# Designing a minibinder for a plasmid stabilization system protein

The target was a plasmid stabilization system protein from Spirochaetales.

Target sequence: MAYEVKLLKRSRIDIDEICQYKSQFYPGTVDRFLDKLEKELNSIADNPFICPEYYGNKKYHRLLVQDYLVFYRIFETAKTVRVYRILNGKRDIPAILS

Starting binder sequence: EEEEEEDEDEDDAAAAAPGSVFTIADLSRRRNRWRRFFASALYRRIVARYARLARSEGGPSPDEYDRLLARFKREVYAAGRRFIAALQ

A model of the two together, with the target as the first chain:
């Protein structure tokens, strides 16, 4: 059965910041990012274990969407996935997630 | 003895507060809002103004082009932020 995906407030802020950043370039860049993000989140709703655990903190799994890493946790009993952060992969992730 | 195995349940309860989470469907609504911005008269006027400035300079130097592009990006950023906020 599919998992319910909940995007937590900080991940919504992350998404809004990414979209604001991309909005200043080509109009299609925002659309393509959100399209890919939606498709990949639907994939982990079907099977959240397809993405690897994050080495720096194994309670997180990480999903790559373009240049960004989506950090989420799996709650099997509740059949939910909680998305905590969506961060540029070039940032200092250990400092941000610690 | 360390007992940190259940902190995520408390985080979930706090994070489940009304207005604190959104779903995949909310992403679709965000996508449509951005499409509306880029189709708006507001965005088209910004593009037209900066296209006109680029022509009036007789083909800007690299430094002038960089300054125009930076101003354009800042203006689009601000306009997009206000437009999207007004739809929420």
């Amino acid at each position: 059965m599919a998992y319910e995906v909940k995007l937590l407030k900080r991940s919504r802020i992350d998404i809004d910041e990414i979209c604001q950043y991309k909005s200043q370039f080509y109009p299609g860049t925002v659309d393509r990012f959100l399209d890919k993000l939606e498709k990949e989140l639907n994939s982990i709703a079907d099977n959240p274990f397809i993405c690897p655990e994050y080495y720096g903190n194994k309670k997180y799994h990480r999903l790559l969407v373009q240049d960004y890493l989506v950090f989420y946790r799996i709650f099997e009993t509740a059949k939910t996935v909680r998305v905590y952060r969506i961060l540029n992969g070039k940032r200092d992730i250990p400092a941000i997630l610690s | 003895e360390e007992e940190e195995e259940e902190d995520e349940d408390e985080d979930d309860a706090a994070a489940a507060a009304p207005g604190s989470v959104f779903t995949i469907a909310d992403l679709s609504r965000r996508r449509n809002r951005w499409r509306r911005f880029f189709a708006s008269a507001l965005y088209r006027r910004i593009v037209a103004r900066y296209a006109r400035l680029a022509r009036s300079e007789g083909g800007p130097s690299p430094d002038e082009y960089d300054r125009l592009l930076a101003r354009f990006k800042r203006e689009v950023y601000a306009a997009g932020r206000r437009f999207i906020a007004a739809l929420q």

All structures and effects described here were computed rather than measured, and real binding may differ.

## The central helix and its flanks

Step 1 made two substitutions in the binder, Trp34→Phe and Phe72→Ala, and predicted binding was reduced. In helix 2, the central helix of the interface, Trp34 had lain against target Cys19, Gln20, Ser23 and Val30, whereas the smaller ring reached only Cys19 and Val30. Phe72, in helix 4, had merely grazed target Gln24. The lost reach of the indole was the likelier cause, although the substitutions were not separated. The starting design remained the incumbent.

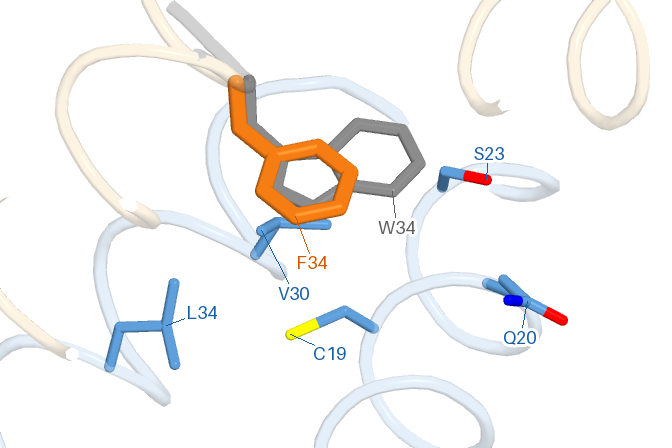
Trp34→Phe is shown with the old side chain in gray, the new one in orange, and target Cys19, Gln20, Ser23, Val30 and Leu34 in blue. The close-ups each come from a single predicted structure, whose polar contacts are dashed; the text goes by what most predictions agree on, which may be fewer bonds.

Step 2 combined Phe22→Met, Ile24→Ser, Leu27→Ile and Arg35→Glu. Predicted affinity was far lower, and the binder could not be placed reliably. Ile24 and Leu27 had covered hydrophobic target residues, including Val5, Ile15, Leu37 and Leu41, while Arg35 had paired with target Asp31. Serine would offer less nonpolar surface and glutamate could repel the aspartate, but without a dependable structure both explanations were conjecture.

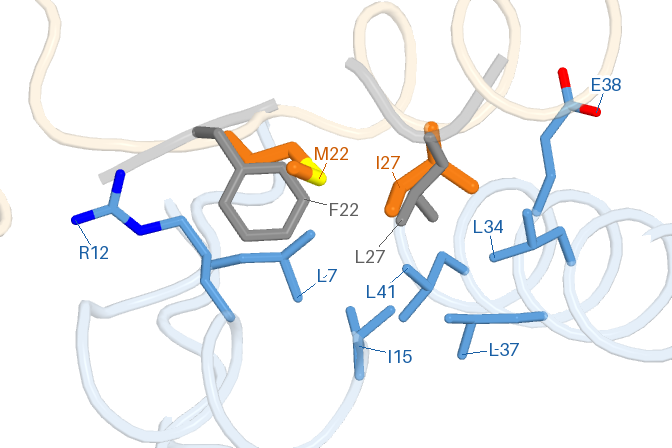
Leu27→Ile and Phe22→Met appear with target residues including Leu7, Arg12, Ile15 and Leu37.

With Asp12→Asn and Phe38→Pro in step 3, the modelled interaction got weaker. In helix 1, a salt bridge to target Arg82 became a hydrogen bond. In helix 2, proline kept none of the packing that Phe38 had made against target Ser23, Pro27 and Val30. Proline also lacks the amide hydrogen used in helical bonding, so it may have disturbed the backbone.

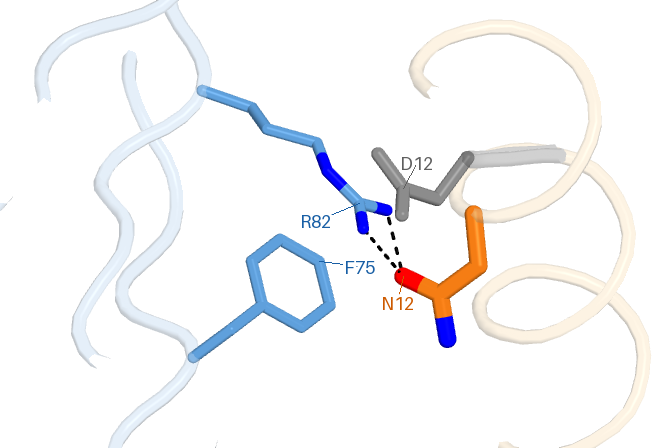
Asp12→Asn is drawn beside target Phe75 and Arg82.

Step 4 tested Asp9→Glu alone and left predicted binding essentially unchanged. Neither acid made a lasting contact with the target from this position in helix 1, and the substitution was not kept.

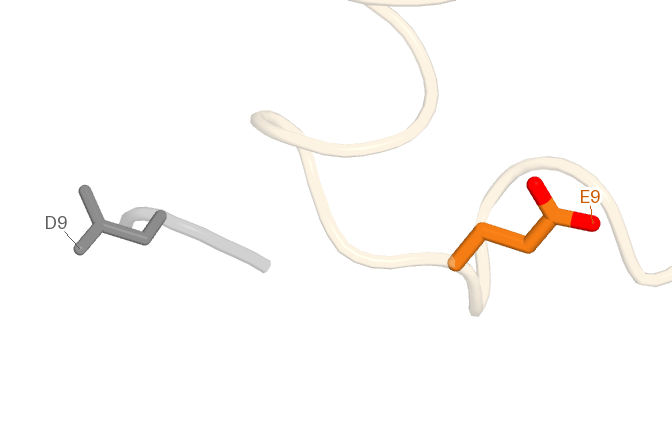
Asp9→Glu is shown with the old binder laid onto the new pose and no target residue near enough to draw.

## Helix 4 and the loop before helix 2

In step 5, Tyr77→Arg was predicted to strengthen binding. From helix 4, tyrosine had rested on target Gln20 alone, but arginine extended across Gln20, Tyr21 and Gln24. No salt bridge appeared at this position, so the benefit probably came from a long, flexible side chain fitting a polar surface. This design became the incumbent.

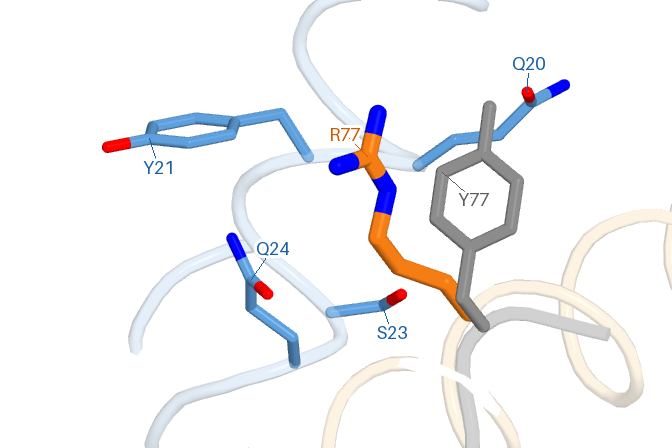
Tyr77→Arg is shown against target Gln20, Tyr21, Ser23 and Gln24.

Step 6 introduced Asp9→Glu, Ser20→Gly, Phe22→Trp and Lys73→Gln, and predicted affinity was higher. In the binder's loop, Trp22 preserved the backbone hydrogen bond with target Leu7 and the packing against Leu7 and Arg12, and its larger ring also reached Ile15. Gly20 formed a backbone hydrogen bond to target Arg12, perhaps because glycine allows a wider range of backbone angles.

Binder Gln73 stayed on target Gln24 but gave up Phe25, and Glu9 remained out of contact. In helix 1, Asp7 took over from Asp12 as the partner of target Arg73. The loop offered the most plausible explanation, though it was not tested separately, and all four substitutions were carried forward.

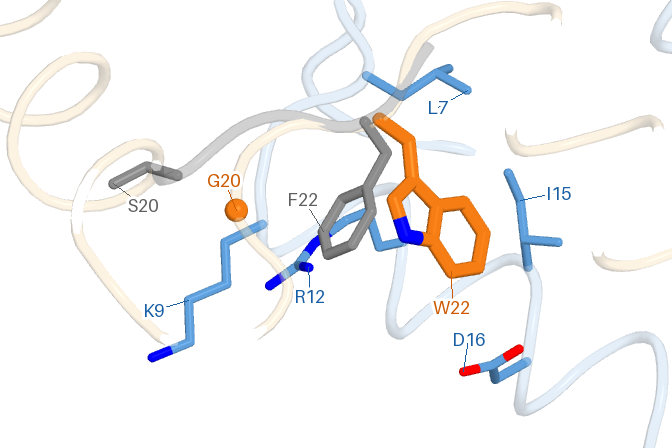
Phe22→Trp and Ser20→Gly appear with target Leu7, Lys9, Arg12, Ile15 and Asp16.

## The acidic helix and the aromatic contacts

Step 7 brought together Asp7→Phe, Gly19→Ala, Trp34→Phe and Arg81→His. The modelled interaction became much weaker. Phe7 found a largely hydrophobic target patch around Tyr60, Phe71, Tyr84 and Leu97, but surrendered the salt bridge to Arg73. Ala19 lost a backbone hydrogen bond to target Arg12, His81 left target Gln20, and Phe34 again fell short of target Gln20 and Ser23. The new patch evidently did not make up for these losses.

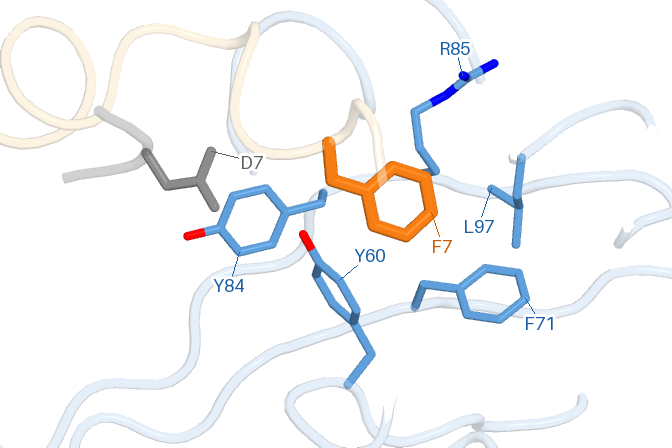
Asp7→Phe is drawn among target Tyr60, Phe71, Tyr84, Arg85 and Leu97, with the old binder laid onto the new pose.

Asp11→Thr and the reversion Arg77→Tyr, tried in step 8, lowered predicted affinity. Threonine lost the aspartate's salt bridge to target Arg82 and its contact with Leu8, while tyrosine retained target Gln20 but not Tyr21. The result agreed with the preference for arginine seen in step 5, although Thr11 might have contributed.

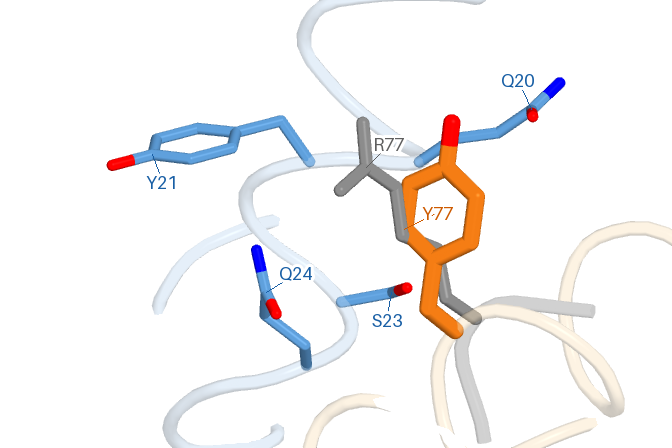
Arg77→Tyr is shown beside target Gln20, Tyr21, Ser23 and Gln24.

In step 9, Asp7→Met, Phe38→Met, Val76→Tyr and Arg81→Leu were predicted to weaken binding greatly. No trustworthy arrangement of the complex emerged, so the new contacts could not be read. The set removed the acid paired with target Arg73, the ring lying over target Ser23, Pro27 and Val30, and the arginine beside target Gln20. Any of these might have mattered, as might the added bulk at binder position 76.

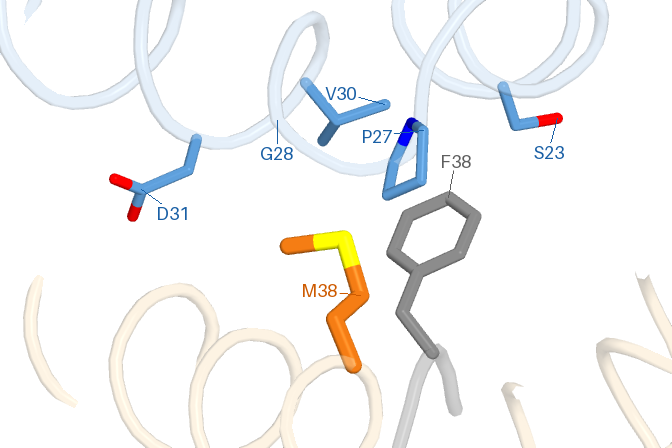
Phe38→Met appears with target Ser23, Pro27, Gly28, Val30 and Asp31.

Step 10 made Gly19→Trp, Trp22→Val, Ile24→Val and Trp34→Asn. Predicted binding was sharply reduced, and the binder's position was again uncertain. In the incumbent, Trp22 had covered target Leu7, Arg12 and Ile15, and Trp34 had spanned target residues from Cys19 to Val30. Shrinking both, along with Ile24, probably removed too much packing surface, while replacing Gly19 may have strained the loop.

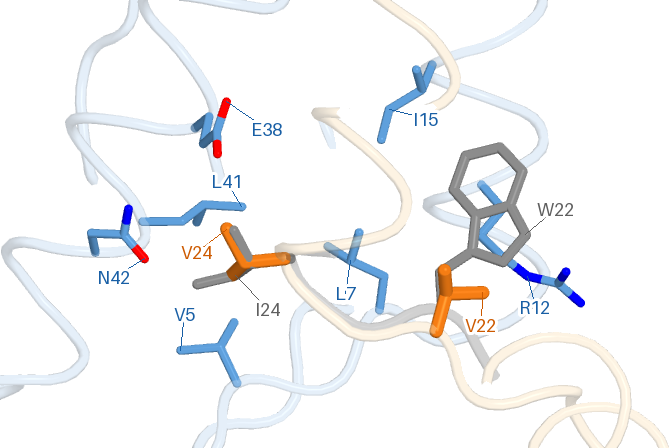
Trp22→Val and Ile24→Val are drawn with target residues including Val5, Leu7, Arg12, Ile15 and Leu41.

After Glu8→Trp, Ile24→Val, Arg31→Gly and Phe38→Tyr in step 11, predicted affinity was much lower. Binder Arg31 had lain across target Leu34 and formed salt bridges with Asp31 and Asp35, which glycine could not do. Val24 no longer reached target Asn42, and Tyr38 gained a hydrogen bond to the backbone of target Ser23 but lost Val30. The binder shifted, with Trp8 settling on the target patch around Tyr60 and Phe71. As in step 7, occupying that patch did not rescue a design with diminished helix 2 contacts.

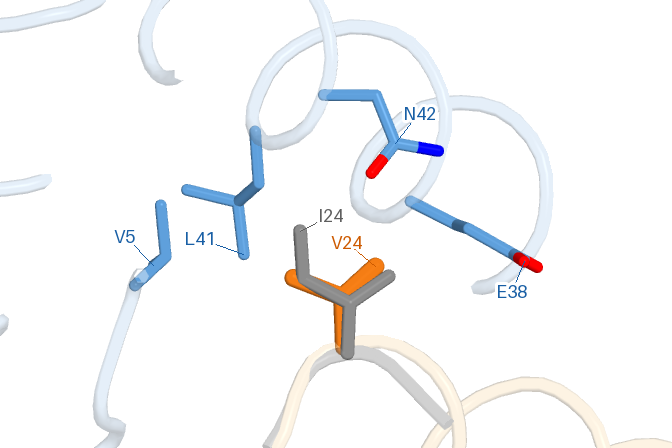
Ile24→Val is shown with target Val5, Glu38, Leu41 and Asn42.

Step 12 paired Phe38→Leu with Arg81→Leu, and the modelled interaction got far weaker. Leu38 still touched target Ser23 and Val30 but missed Pro27, and Leu81 lost target Gln20. Aromatic rings stack well against proline, which may explain why another hydrophobic residue was insufficient at position 38. The contribution of position 81 could not be separated.

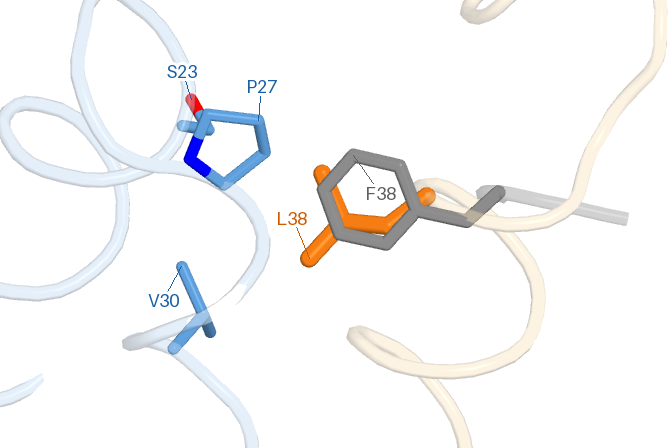
Phe38→Leu is drawn against target Ser23, Pro27 and Val30.

## The hydrophobic center and its polar rim

Leu27→Lys and Arg30→Tyr, in step 13, greatly reduced predicted binding. Leu27 had sat among target Leu7, Ile15 and Leu37. Lysine abandoned that cluster, lying against target Leu34 and forming a salt bridge with Glu38. Tyr30 exchanged a salt bridge with target Asp16 for a hydrogen bond and added packing on Ile15, Cys19 and Leu34. A reasonable inference was that these new contacts could not compensate for removing leucine from the hydrophobic center.

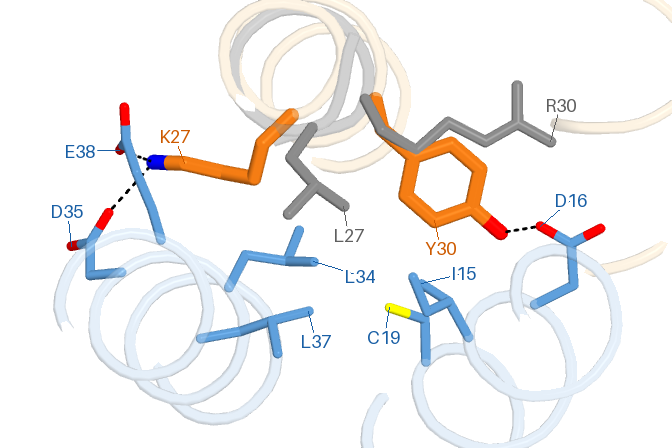
Leu27→Lys and Arg30→Tyr appear with target residues including Ile15, Asp16, Leu34, Leu37 and Glu38.

Step 14 tried Glu8→Gln and Pro18→Tyr, with little effect on predicted affinity. The original residues had only brushed target Arg82 and Arg12, respectively, and neither replacement engaged the target. The incumbent from step 6 stayed in place.

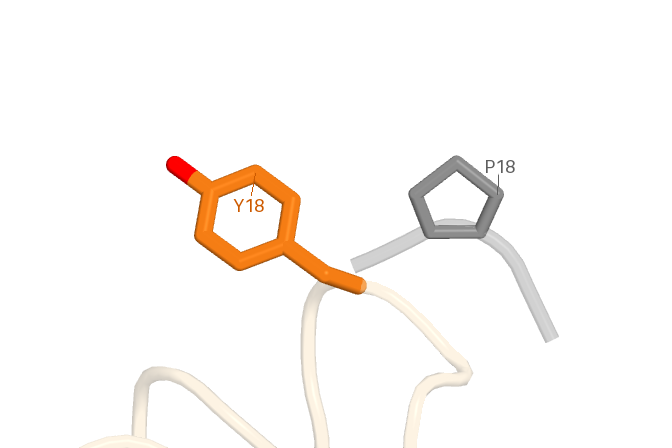
Pro18→Tyr is shown with the old binder superimposed on the new pose and no target residue within drawing range.

Step 15 combined Asp11→Ala, Thr23→Ser, Asp66→Ala and Gln88→Glu. Predicted binding was about the same, and none was retained. Binder positions 23, 66 and 88 had little or no contact with the target before or after. Ala11 lost the salt bridge to target Arg82, suggesting that this pair was worth little and that the decline in step 8 owed more to losing Arg77.

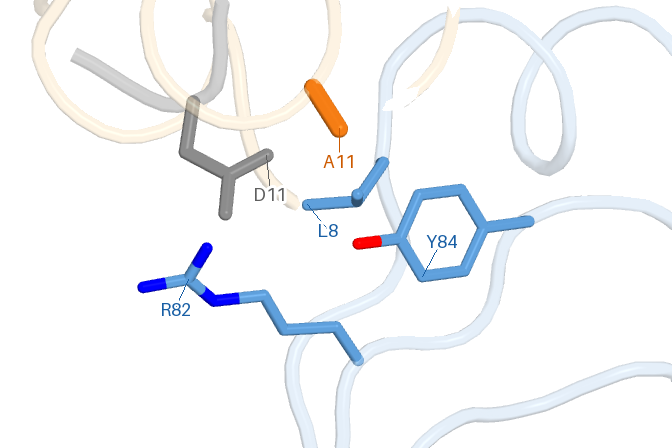
Asp11→Ala is drawn near target Leu8, Arg82 and Tyr84.

In step 16, Arg31→Lys, Gln73→Met, Arg77→Leu and Arg81→Ala weakened the modelled interaction. Lysine kept the salt bridge to target Asp35 but not the one to Asp31, consistent with arginine's broader charged group being better able to span both. Met73 gained target Phe25, Leu77 traded target Gln20 and Tyr21 for Gln24, and Ala81 scarcely reached Gln20. The cost could have arisen in either helix.

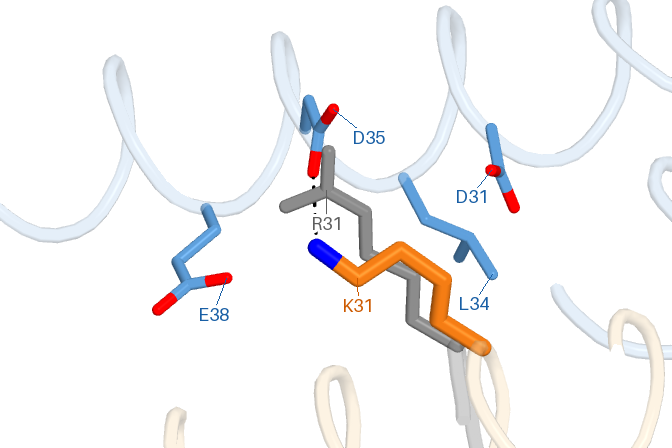
Arg31→Lys is shown with target Asp31, Leu34, Asp35 and Glu38.

Step 17 made Arg30→Leu and Asp66→Arg, and predicted binding improved. Leu30 gave up the salt bridge to target Asp16 and packed against target Leu34. Nearby, binder Leu27 gained contact with target Glu38, while Trp22 lost target Ile15. Extending the hydrophobic center may have been worth more than an ion pair competing with water. Arg66 made no lasting contact, but an effect on the binder's charge or fold could not be excluded. Both substitutions entered the incumbent.

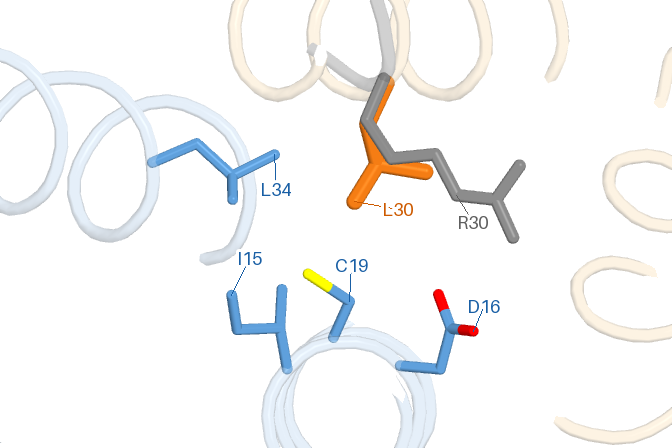
Arg30→Leu appears beside target Ile15, Asp16, Cys19 and Leu34.

With Leu27→Ile, Ser28→Ala, Leu30→Ile and Arg77→Gln in step 18, predicted affinity was lower. Ile27 touched target Leu34 instead of Ile15, and Ile30 only skimmed Cys19 and Leu34, so branching close to the backbone may have fitted this surface less well. However, Ala28 also lost a hydrogen bond to target Glu38, and Gln77 moved from target Gln20 and Tyr21 to Gln24, leaving the cause unresolved.

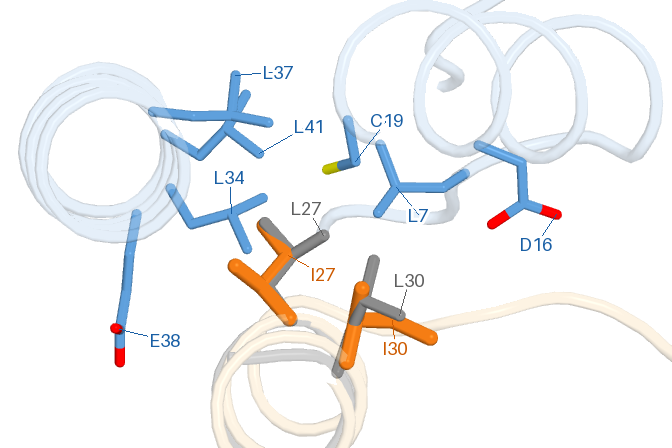
Leu27→Ile and Leu30→Ile are drawn with target residues including Leu7, Cys19, Leu34, Leu37 and Glu38.

Step 19, Asp11→Ala with Asp12→Ala, left predicted binding roughly unchanged. Asp11 had by then been resting on target Tyr84, and Asp12 had formed a salt bridge with target Arg82. Both contacts disappeared at no evident cost, again suggesting that these helix 1 acids contributed little. The incumbent was kept.

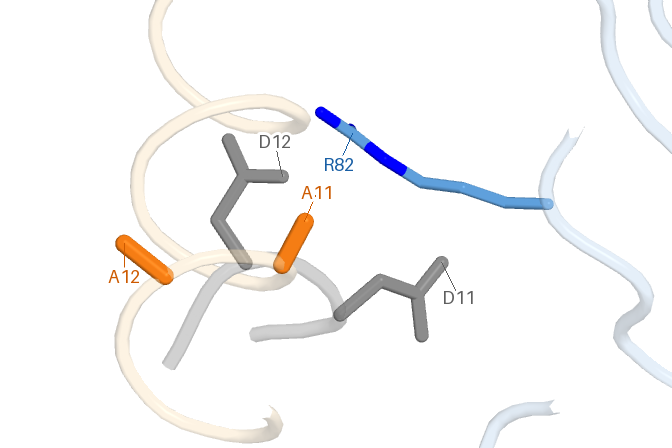
Asp11→Ala and Asp12→Ala are shown near target Arg82, with the old binder laid onto the new pose.

## The interface as a whole

The best design came from step 17 and carried Asp9→Glu, Ser20→Gly, Phe22→Trp, Arg30→Leu, Asp66→Arg, Lys73→Gln and Tyr77→Arg. Its predicted binding was far stronger than that of the starting design, and its interface was modelled with confidence.

Final binder sequence: EEEEEEDEEEDDAAAAAPGGVWTIADLSRLRNRWRRFFASALYRRIVARYARLARSEGGPSPDEYRRLLARFQREVRAAGRRFIAALQ

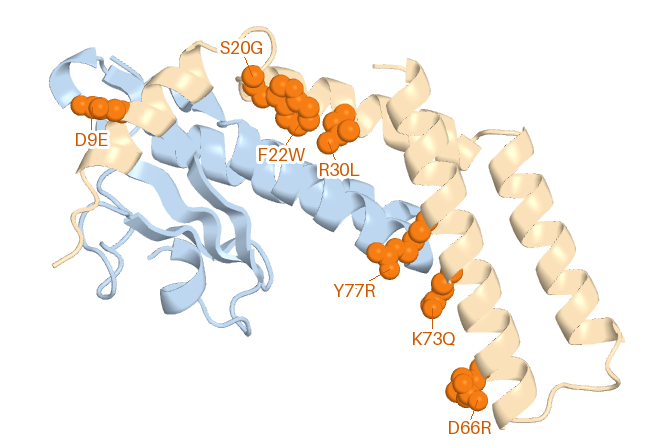
The final complex is shown with the target in pale blue, the binder in pale orange, and the side chains that differ from the start as orange spheres.

The predictions favored a binder that laid a hydrophobic helical face against the target: Ile24 on target Val5 and Leu41, Leu27 among target Leu7, Ile15 and Leu37, and Leu30 on target Leu34. Large aromatic residues continued that face, with Trp34 over target Cys19, Gln20, Ser23 and Val30, and Phe38 over target Pro27. In the preceding loop, they favored glycines at 19 and 20, whose backbones bonded to target Arg12, and Trp22 beside target Leu7.

At the polar rim, long side chains were preferred, with Arg31 bridging target Asp31 and Asp35, and Arg77 reaching target Gln20 and Tyr21. Only the benefit of Arg77 was isolated, so the other preferences were inferences from combined substitutions. Binder positions 9, 11 and 12 tolerated change. The predictions argued against shrinking the aromatic residues, placing a charge at position 27, putting proline or glycine into helix 2, or sacrificing central contacts while reaching for the target patch around Tyr60.